A single leucine on a helix of the target, an N-acetyltransferase from Verrucomicrobiota, meets all three binding loops (CDRs) of the nanobody studied here. Every structure and every change in binding below is a computer prediction, with nothing measured at the bench.

Target sequence: MREDIVIRAAEQKDLPGILRIYNEAVLNTTATYDYEPRTLEHRQLWFEDHLRINFPIYVAESTDGEILGWSSLSRYHDRQGFQFTAENSVYVATNCRGQGIGFSLLNPLIAAAKLLNLHAIIAAVDAENRVSIRLHERLGFKVVAHFPQVGFKFGRWLDMIYLQILLPEVNPTNNEPIG

Starting nanobody: QVQLVESGGGLVQAGDSLRLSCAASGRTFNILAMAWFRQAPGKEREFVAAIGWKGGATYYADSVRGRFTISKDNAKNTVNLRMNSLKSEDTAIYYCAAGPVLNIKDINEPKGYEYWGQGTQVTVSS

Predicted complex (target, then binder):
């Protein structure tokens, strides 16, 4: 990653930049299956939910203070049996791709998952997004599922690839490493 | 915005045990690990032990492995260090630290930690 880019935990002031990058993805990509841009109020609630459960949001910041990308963990599912599984998101501004920012935003999510006593991270990625698939594989995720035509956007059916990393170093019930 | 308060230091004899505690208060978002570091006179601050915010993952310096145990009471946001079989070389000011630890390889580095307590003296006499 370039030395002039800083990865850090997100703060309240970062929400407009996070929102801009997300809404660009809503309008122009299949990185999200939202159809409508979100509001700052929606992102504020999203941020507050992450604070409440202490799940991370990271930003990549330029020397000018511009947000170039962001990443997060979220709950995989509401049921208690899924409490040790998180889902990740990684977004990089379109003009900043190819500079290692995605790797630098995803790597701290893996560290955070270990320190939050999580067992697994799931990533849902458009099957045609080979860059994101390779990025996740480089960090130890493995493709575990392919769901044909479960998404619809831009007038076409979209396949979803699910990738998973397992974090076997801690058994959540006894605080000891597994294996 | 996070305050760390250590307690439990004191003067003990070699071979004794001692328990340090550190309570975290304030806005604890983005805190993913708590750790103990120590500093002996004339030496640089060195890593002792760390624990993940949810109490699962633990990390120890080689010099204390098997003798010290770090644990966390999640309800009270309190981390404890149980120090057994104390030696004179364990004499130091012990500092509690908390931080985001953006890279797991920094778990044992001061740069992984944003907040620091004032320290508590542990003195082990022969």
């Amino acid at each position: 990653m370039r030395e002039d880019i800083v990865i850090r935990a997100a703060e309240q002031k970062d929400l407009p930049g996070i929102l801009r990058i997300y809404n660009e993805a809503v309008l122009n990509t299949t990185a999200t299956y939202d159809y409508e841009p979100r509001t700052l109020e929606h992102r504020q609630l999203w941020f507050e939910d992450h604070l409440r459960i202490n799940f991370p949001i990271y930003v990549a910041e330029s020397t000018d203070g511009e947000i170039l990308g962001w990443s997060s963990l979220s709950r995989y599912h509401d049921r208690q049996g899924f409490q040790f599984t998180a889902e990740n998101s990684v977004y990089v501004a379109t003009n900043c791709r190819g500079q290692g920012i995605g790797f630098s935003l995803l790597n701290p999510l893996i560290a955070a998952a270990k320190l939050l006593n999580l067992h697994a991270i799931i990533a849902a990625v458009d099957a045609e997004n080979r860059v994101s698939i390779r990025l996740h594989e480089r960090l130890g995720f493995k493709v575990v599922a392919h769901f044909p035509q479960v998404g619809f956007k831009f007038g076409r059916w979209l396949d979803m690839i699910y990738l998973q990393i397992l974090l076997p170093e801690v058994n959540p019930t006894n605080n000891e490493p597994i294996g | 915005q996070v305050q760390l308060v250590e307690s439990g230091g004191g003067l003990v004899q070699a071979g004794d045990s001692l328990r340090l505690s550190c309570a975290a208060s304030g806005r604890t978002f983005n805190i993913l690990a708590m750790a103990w570091f120590r500093q002996a006179p004339g030496k640089e601050r060195e890593f002792v032990a760390a624990i993940g915010w949810k109490g699962g993952a633990t990390y120890y310096a080689d010099s204390v492995r098997g003798r010290f145990t770090i644990s966390k009471d999640n309800a009270k946001n309190t981390v404890n260090l149980r120090m057994n079989s104390l030696k004179s070389e364990d004499t130091a000011i012990y500092y509690c630290a908390a931080g985001p630890v953006l890279n797991i390889k920094d778990i044992n580095e001061p740069k992984g930690y944003e907040y620091w307590g004032q320290g508590t003296q542990v003195t082990v006499s022969s």

Residues are numbered sequentially along each chain, not by an antibody scheme. That leucine is target L115. Binder A33, V101 and I104 pack against it, while binder W53 and K54 hydrogen-bond to it, backbone to backbone. Binder L32 lies against target A112, L115 and L116. Elsewhere, binder F29 meets target L51, binder N30 and I31 make backbone hydrogen bonds to target N54, and binder L102 rests on target Y58. Each mutant is built on the running best, which begins as this design.

## Mutant 1: L32Y

According to the prediction, the L32Y variant binds the target better than the running best. In CDR1, the tyrosine keeps leucine's contacts with target A112, L115 and L116, extends to N54 and P56, and hydrogen-bonds to the N54 backbone. The larger side chain probably helps by bridging the target's helix and the neighbouring loop. L32Y is carried forward.

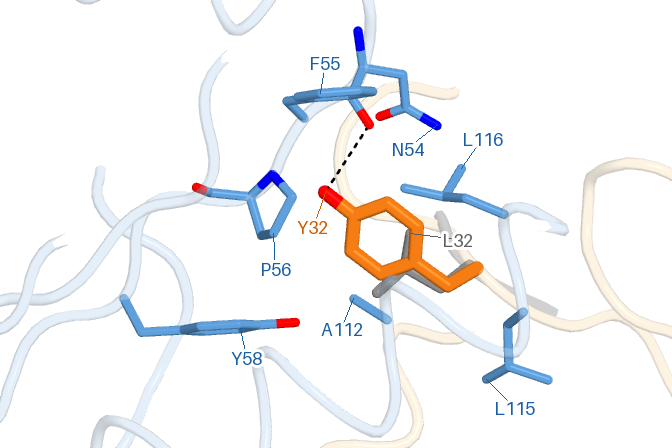
L32Y, with the old side chain in gray, the new one in orange, and target residues including N54, P56 and L115 in blue. Only one of the repeated predictions is pictured each time, with dashes for its possible hydrogen bonds; only those that persist from model to model count as bonds in the text.

## Mutant 2: G55Y+N103I

For the G55Y+N103I variant, the predicted interface is far weaker. Binder G55 in CDR2 only grazes target N174, and binder N103 in CDR3 only grazes target N107 and A111. The mutant cannot be placed reliably on the target, so its contacts are unknown, and this pair alone cannot show which edit is responsible. Both are dropped.

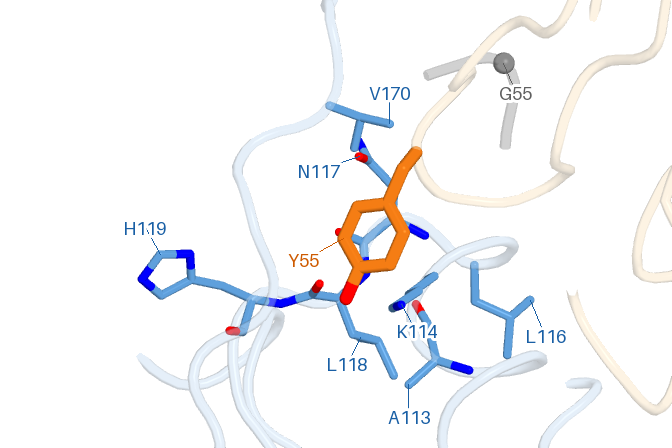
G55Y, overlaid on the earlier pose near target K114, N117 and V170.

## Mutant 3: L102K

With L102K in place, predicted binding falls sharply. In the running best, this CDR3 leucine lies against target Y58 and P108, whereas the mutant has no dependable pose. Lysine plausibly brings an unwelcome charge to a largely nonpolar patch. Leucine stays.

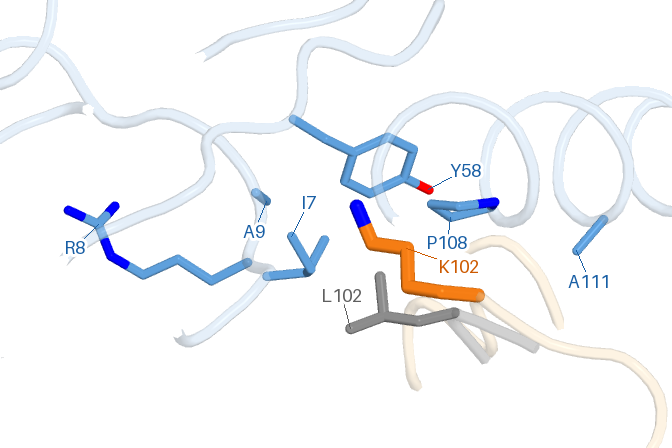
L102K, overlaid on the earlier pose near target Y58, P108 and A111.

## Mutant 4: G55Y

The G55Y variant is predicted to bind far worse than the running best. Even without N103I, it leaves the binder's placement uncertain. Glycine's faint contact with target N174 does not explain so large a loss, but the CDR2 loop may need its small size or backbone freedom. The edit is discarded.

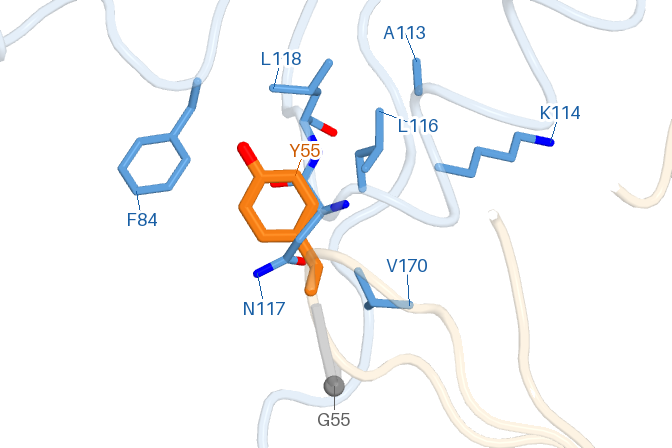
G55Y alone, overlaid on the earlier pose near target K114, L116 and N117.

## Mutant 5: K54G

For the K54G variant, the computed interface is much weaker. Binder K54 in CDR2 hydrogen-bonds to the backbone of target L115 and leans on L116 and N117. No trustworthy pose emerges with glycine, which removes the side chain and may loosen the backbone that makes that bond. Lysine is retained.

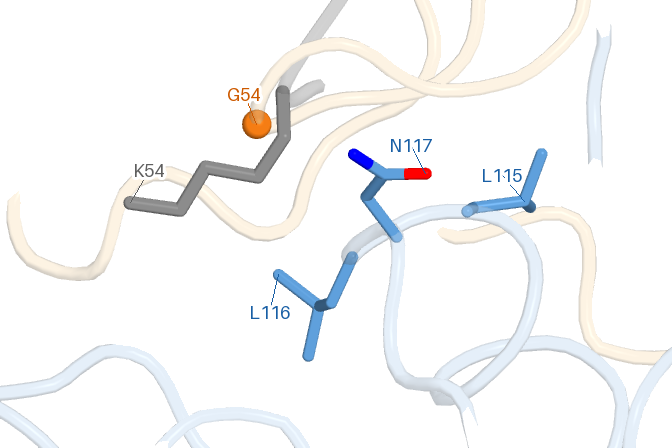
K54G, overlaid on the earlier pose beside target L115, L116 and N117.

## Mutant 6: T28Y

With T28Y in place, modelled binding falls. Threonine and tyrosine at this CDR1 position both merely brush target N54, so the ring adds no real packing. The binder shifts on the target, but the contacts do not explain the loss. Threonine stays.

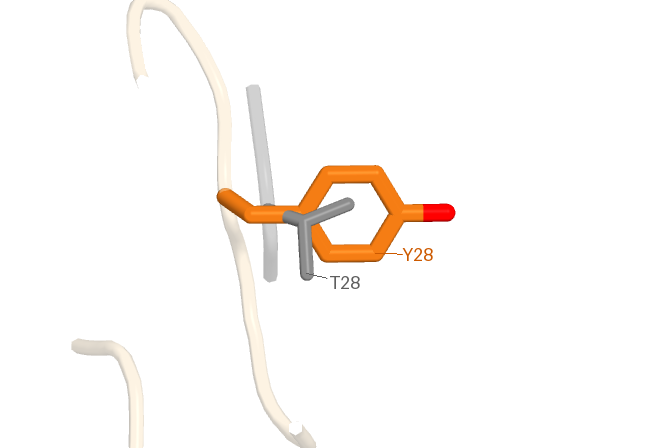
T28Y, with no target residue close enough to be drawn.

## Mutant 7: L102F

According to the prediction, the L102F variant binds far worse than the running best. Leucine's fit against target Y58 and P108 gives way to an uncertain pose. Since a nonpolar ring fares badly here, as lysine does, the patch seems to need leucine's shape as well as its hydrophobicity. The edit is dropped.

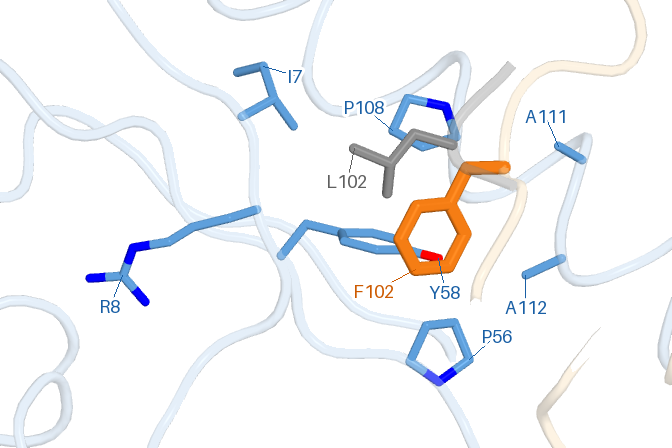
L102F, overlaid on the earlier pose near target P56, Y58 and P108.

## Mutant 8: A33T

For the A33T variant, predicted binding is far weaker. Binder A33 in CDR1 sits against target L115, and the mutant finds no reliable placement. Threonine branches close to the backbone and adds a hydroxyl, probably too much for a spot suited to a methyl group. Alanine is kept.

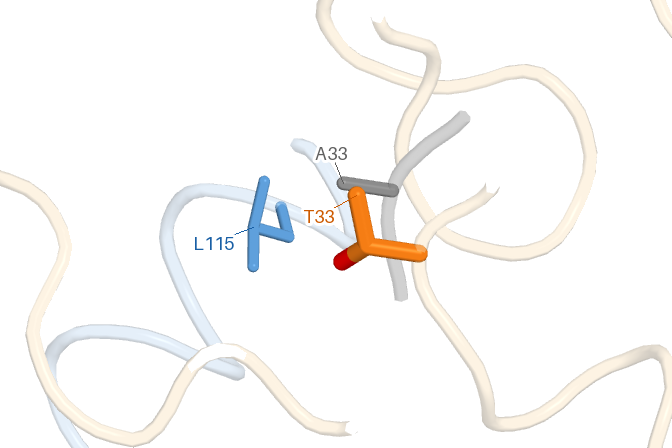
A33T beside target L115.

## Mutant 9: F29Y

With F29Y in place, predicted binding rises. Either ring at this CDR1 position rests on target L51, and the pose shifts. The added hydroxyl offers a way to hydrogen-bond, but no such bond appears in this mutant, so the contacts leave the gain unexplained. F29Y joins L32Y in the running best.

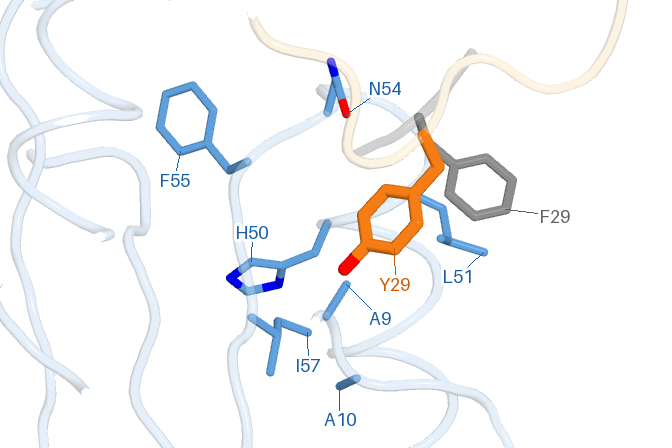
F29Y near target H50, L51, F55 and I57.

## Mutant 10: N30L

The N30L variant is predicted to bind worse than the running best. In CDR1, leucine keeps asparagine's contact with target A9 and its backbone hydrogen bond to target N54, and also reaches P56. As the pose shifts, binder Y29 gains packing against target N54 and hydrogen bonds to the F55 and I57 backbones, but binder I31 loses its backbone bond to target N54. That loss may outweigh the gains: more contacts need not mean a better interface. N30L is dropped.

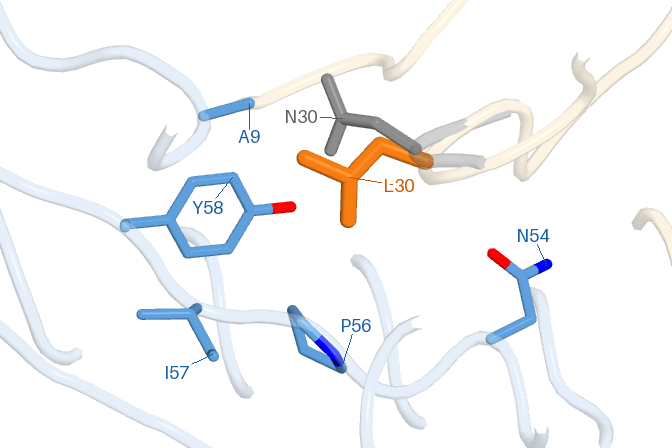
N30L near target A9, N54 and P56.

## Mutant 11: A57Y

For the A57Y variant, computed binding is about the same. Alanine in CDR2 hardly reaches target K114, while tyrosine settles against target L115. The position appears to have room for a ring without profiting from it, and the edit is not carried forward.

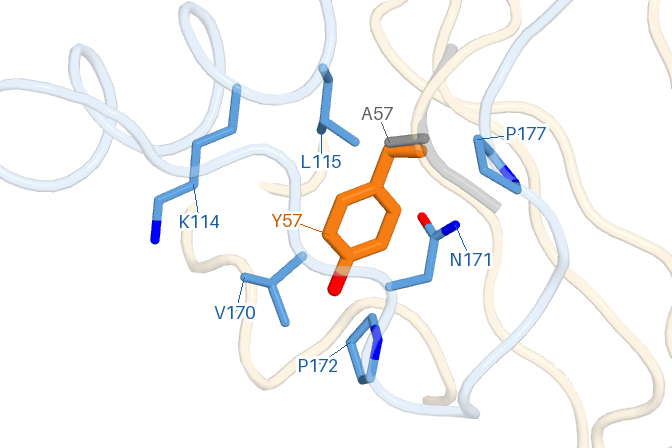
A57Y near target K114, L115 and V170.

## Mutant 12: Y32L+K54R

With Y32L+K54R in place, predicted binding falls. Returning binder position 32 to leucine gives up its contacts with target N54 and P56. The arginine keeps lysine's contact with target L116 and bonds to the backbone of target I53, but loses the L115 hydrogen bond and the N117 contact. Binder Y29 gains a bond to the target A10 backbone, while binder L102 leaves target P108. Undoing L32Y probably contributes, though the effect of K54R cannot be separated. Neither edit is kept.

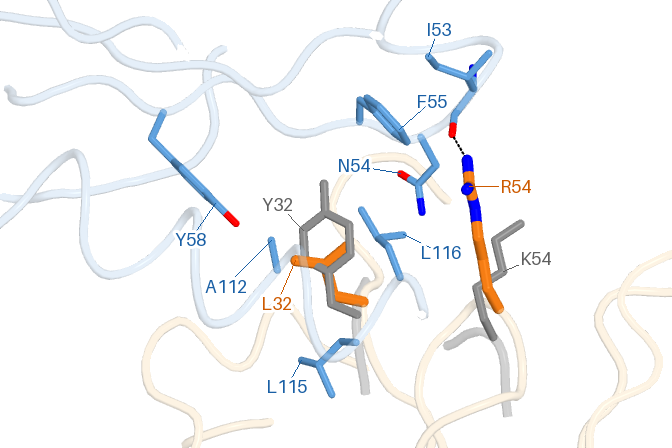
Y32L+K54R near target I53, N54, L115 and L116.

## Mutant 13: G52I

According to the prediction, the G52I variant binds far worse than the running best. Binder G52 only skims target L115, and the mutant's pose is unresolved. A branched side chain here may displace the adjoining CDR2 residues, W53 and K54, from their backbone bonds to that leucine. Glycine stays.

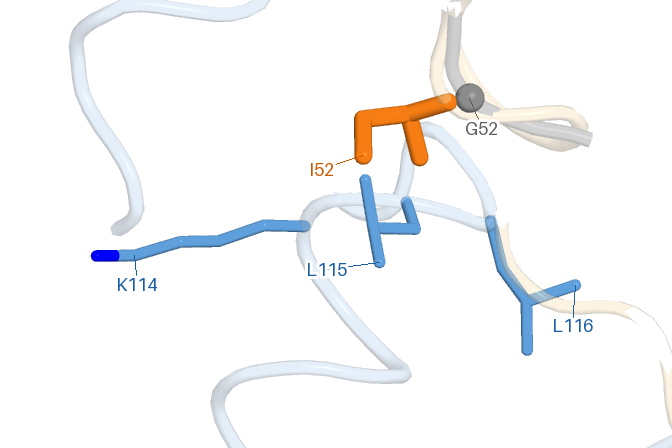
G52I, overlaid on the earlier pose beside target K114, L115 and L116.

## Mutant 14: G52P+W53L

For the G52P+W53L variant, the modelled interface is far weaker. Proline does pack against target L115, but binder position 53 loses its backbone hydrogen bond and now scarcely meets that residue. The pose shifts, and binder K54 loses contact with target N117. Either proline's rigidity or the missing tryptophan ring could distort CDR2. Both edits are discarded.

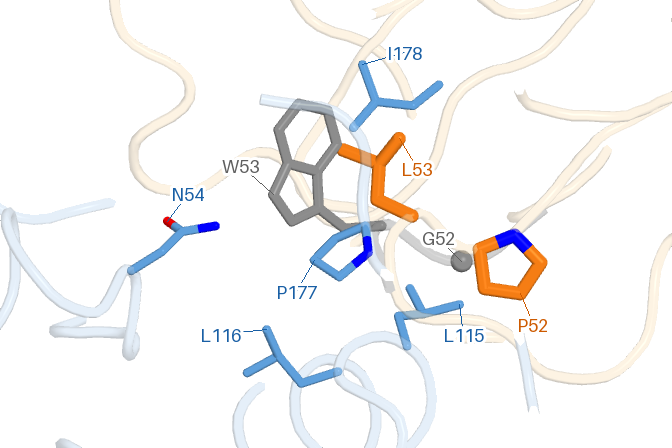
G52P+W53L near target N54, L115 and L116.

## Mutant 15: Y32F

With Y32F in place, predicted binding stays about level. Phenylalanine loses the hydrogen bond to the target N54 backbone but keeps the packing against N54, P56, A112, L115 and L116. This comparison isolates the hydroxyl and suggests that the ring supplies most of the benefit of L32Y. The running best keeps tyrosine.

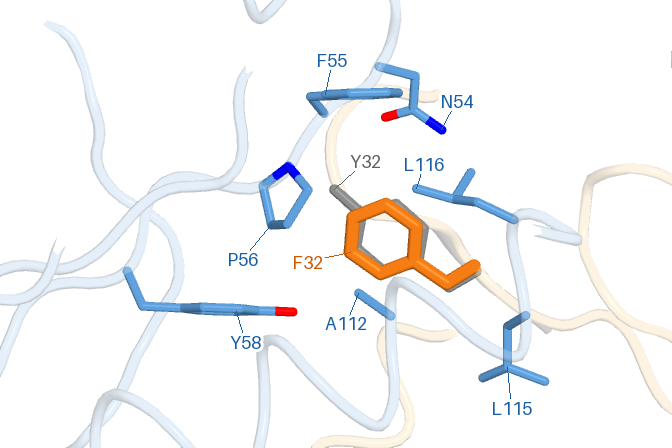
Y32F near target N54, P56, A112 and L115.

## Mutant 16: N30G+K105Y

The N30G+K105Y variant is predicted to bind better than the running best. Glycine gives up the contact with target A9 but keeps the backbone hydrogen bond to target N54. Next door, binder Y29 gains packing against target H50 and N54 and a bond to the F55 backbone. At CDR3 position 105, neither lysine nor tyrosine touches the target consistently. Glycine may let CDR1 settle closer, but neither edit is tested alone, so the credit belongs to the pair. Both are carried forward.

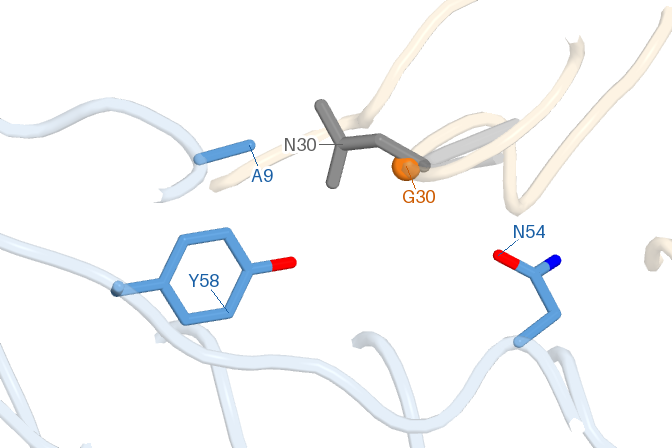
N30G near target A9, N54 and Y58.

## Mutant 17: Y29P

For the Y29P variant, predicted binding is weaker. Binder Y29 by now lies against target H50, L51, N54 and F55 and hydrogen-bonds to the backbones of F55 and I57. Proline retains only the L51 contact, presumably because it lacks both the reach and the hydroxyl. Tyrosine stays.

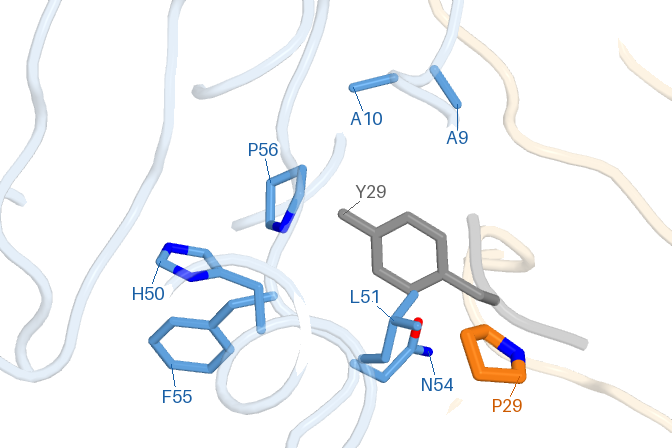
Y29P near target H50, L51, N54 and F55.

## Mutant 18: G55L

With G55L in place, computed binding falls. Glycine just brushes target N175, while leucine makes a backbone hydrogen bond to target N117, so the contacts alone do not account for the decline. As with G55Y, a bulky replacement may strain or crowd CDR2. The edit is dropped.

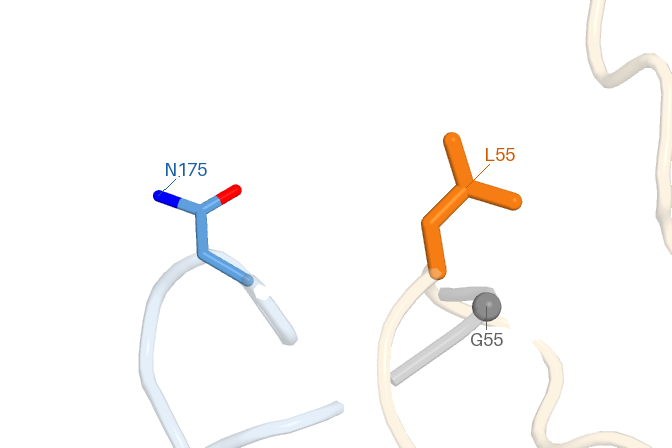
G55L beside target N175.

## What this target wants

The best design overall is F29Y+N30G+L32Y+K105Y, which is predicted to bind far better than the starting nanobody and has a confidently modelled interface.

Final nanobody: QVQLVESGGGLVQAGDSLRLSCAASGRTYGIYAMAWFRQAPGKEREFVAAIGWKGGATYYADSVRGRFTISKDNAKNTVNLRMNSLKSEDTAIYYCAAGPVLNIYDINEPKGYEYWGQGTQVTVSS

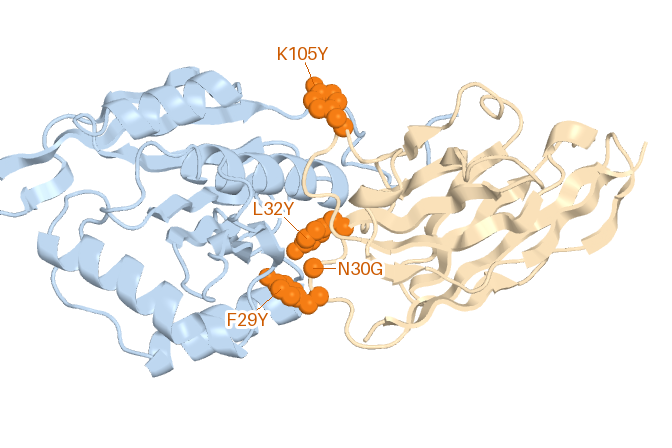
The final complex, with the target in pale blue, the binder in pale orange and the side chains that differ from the start as orange spheres.

The predictions favor a binder that surrounds target L115 while gripping the loop around target N54. In CDR1, that means an aromatic ring at position 32, tyrosine or phenylalanine, to span helix and loop. It also means tyrosine at 29, to pack against target H50 and L51 and bond to the F55 and I57 backbones. Binder positions 30 and 31 hold target N54 through their backbones, and glycine at 30 is favored, at least alongside tyrosine at 105.

Around target L115, the favored design keeps a small alanine at binder position 33, the nonpolar V101 and I104 (neither of which is varied), and the backbone bonds of binder W53 and K54. Against target Y58 and P108, the predictions prefer leucine at binder position 102 to either lysine or phenylalanine.

The binder edits to avoid are those that add bulk at G52, G55 or A33, remove the side chain of K54, or place tyrosine at 28, proline at 29 or leucine at 30. A residue that hardly touches this target is not necessarily free to change, and a new contact seems most useful when the existing backbone hydrogen bonds survive it.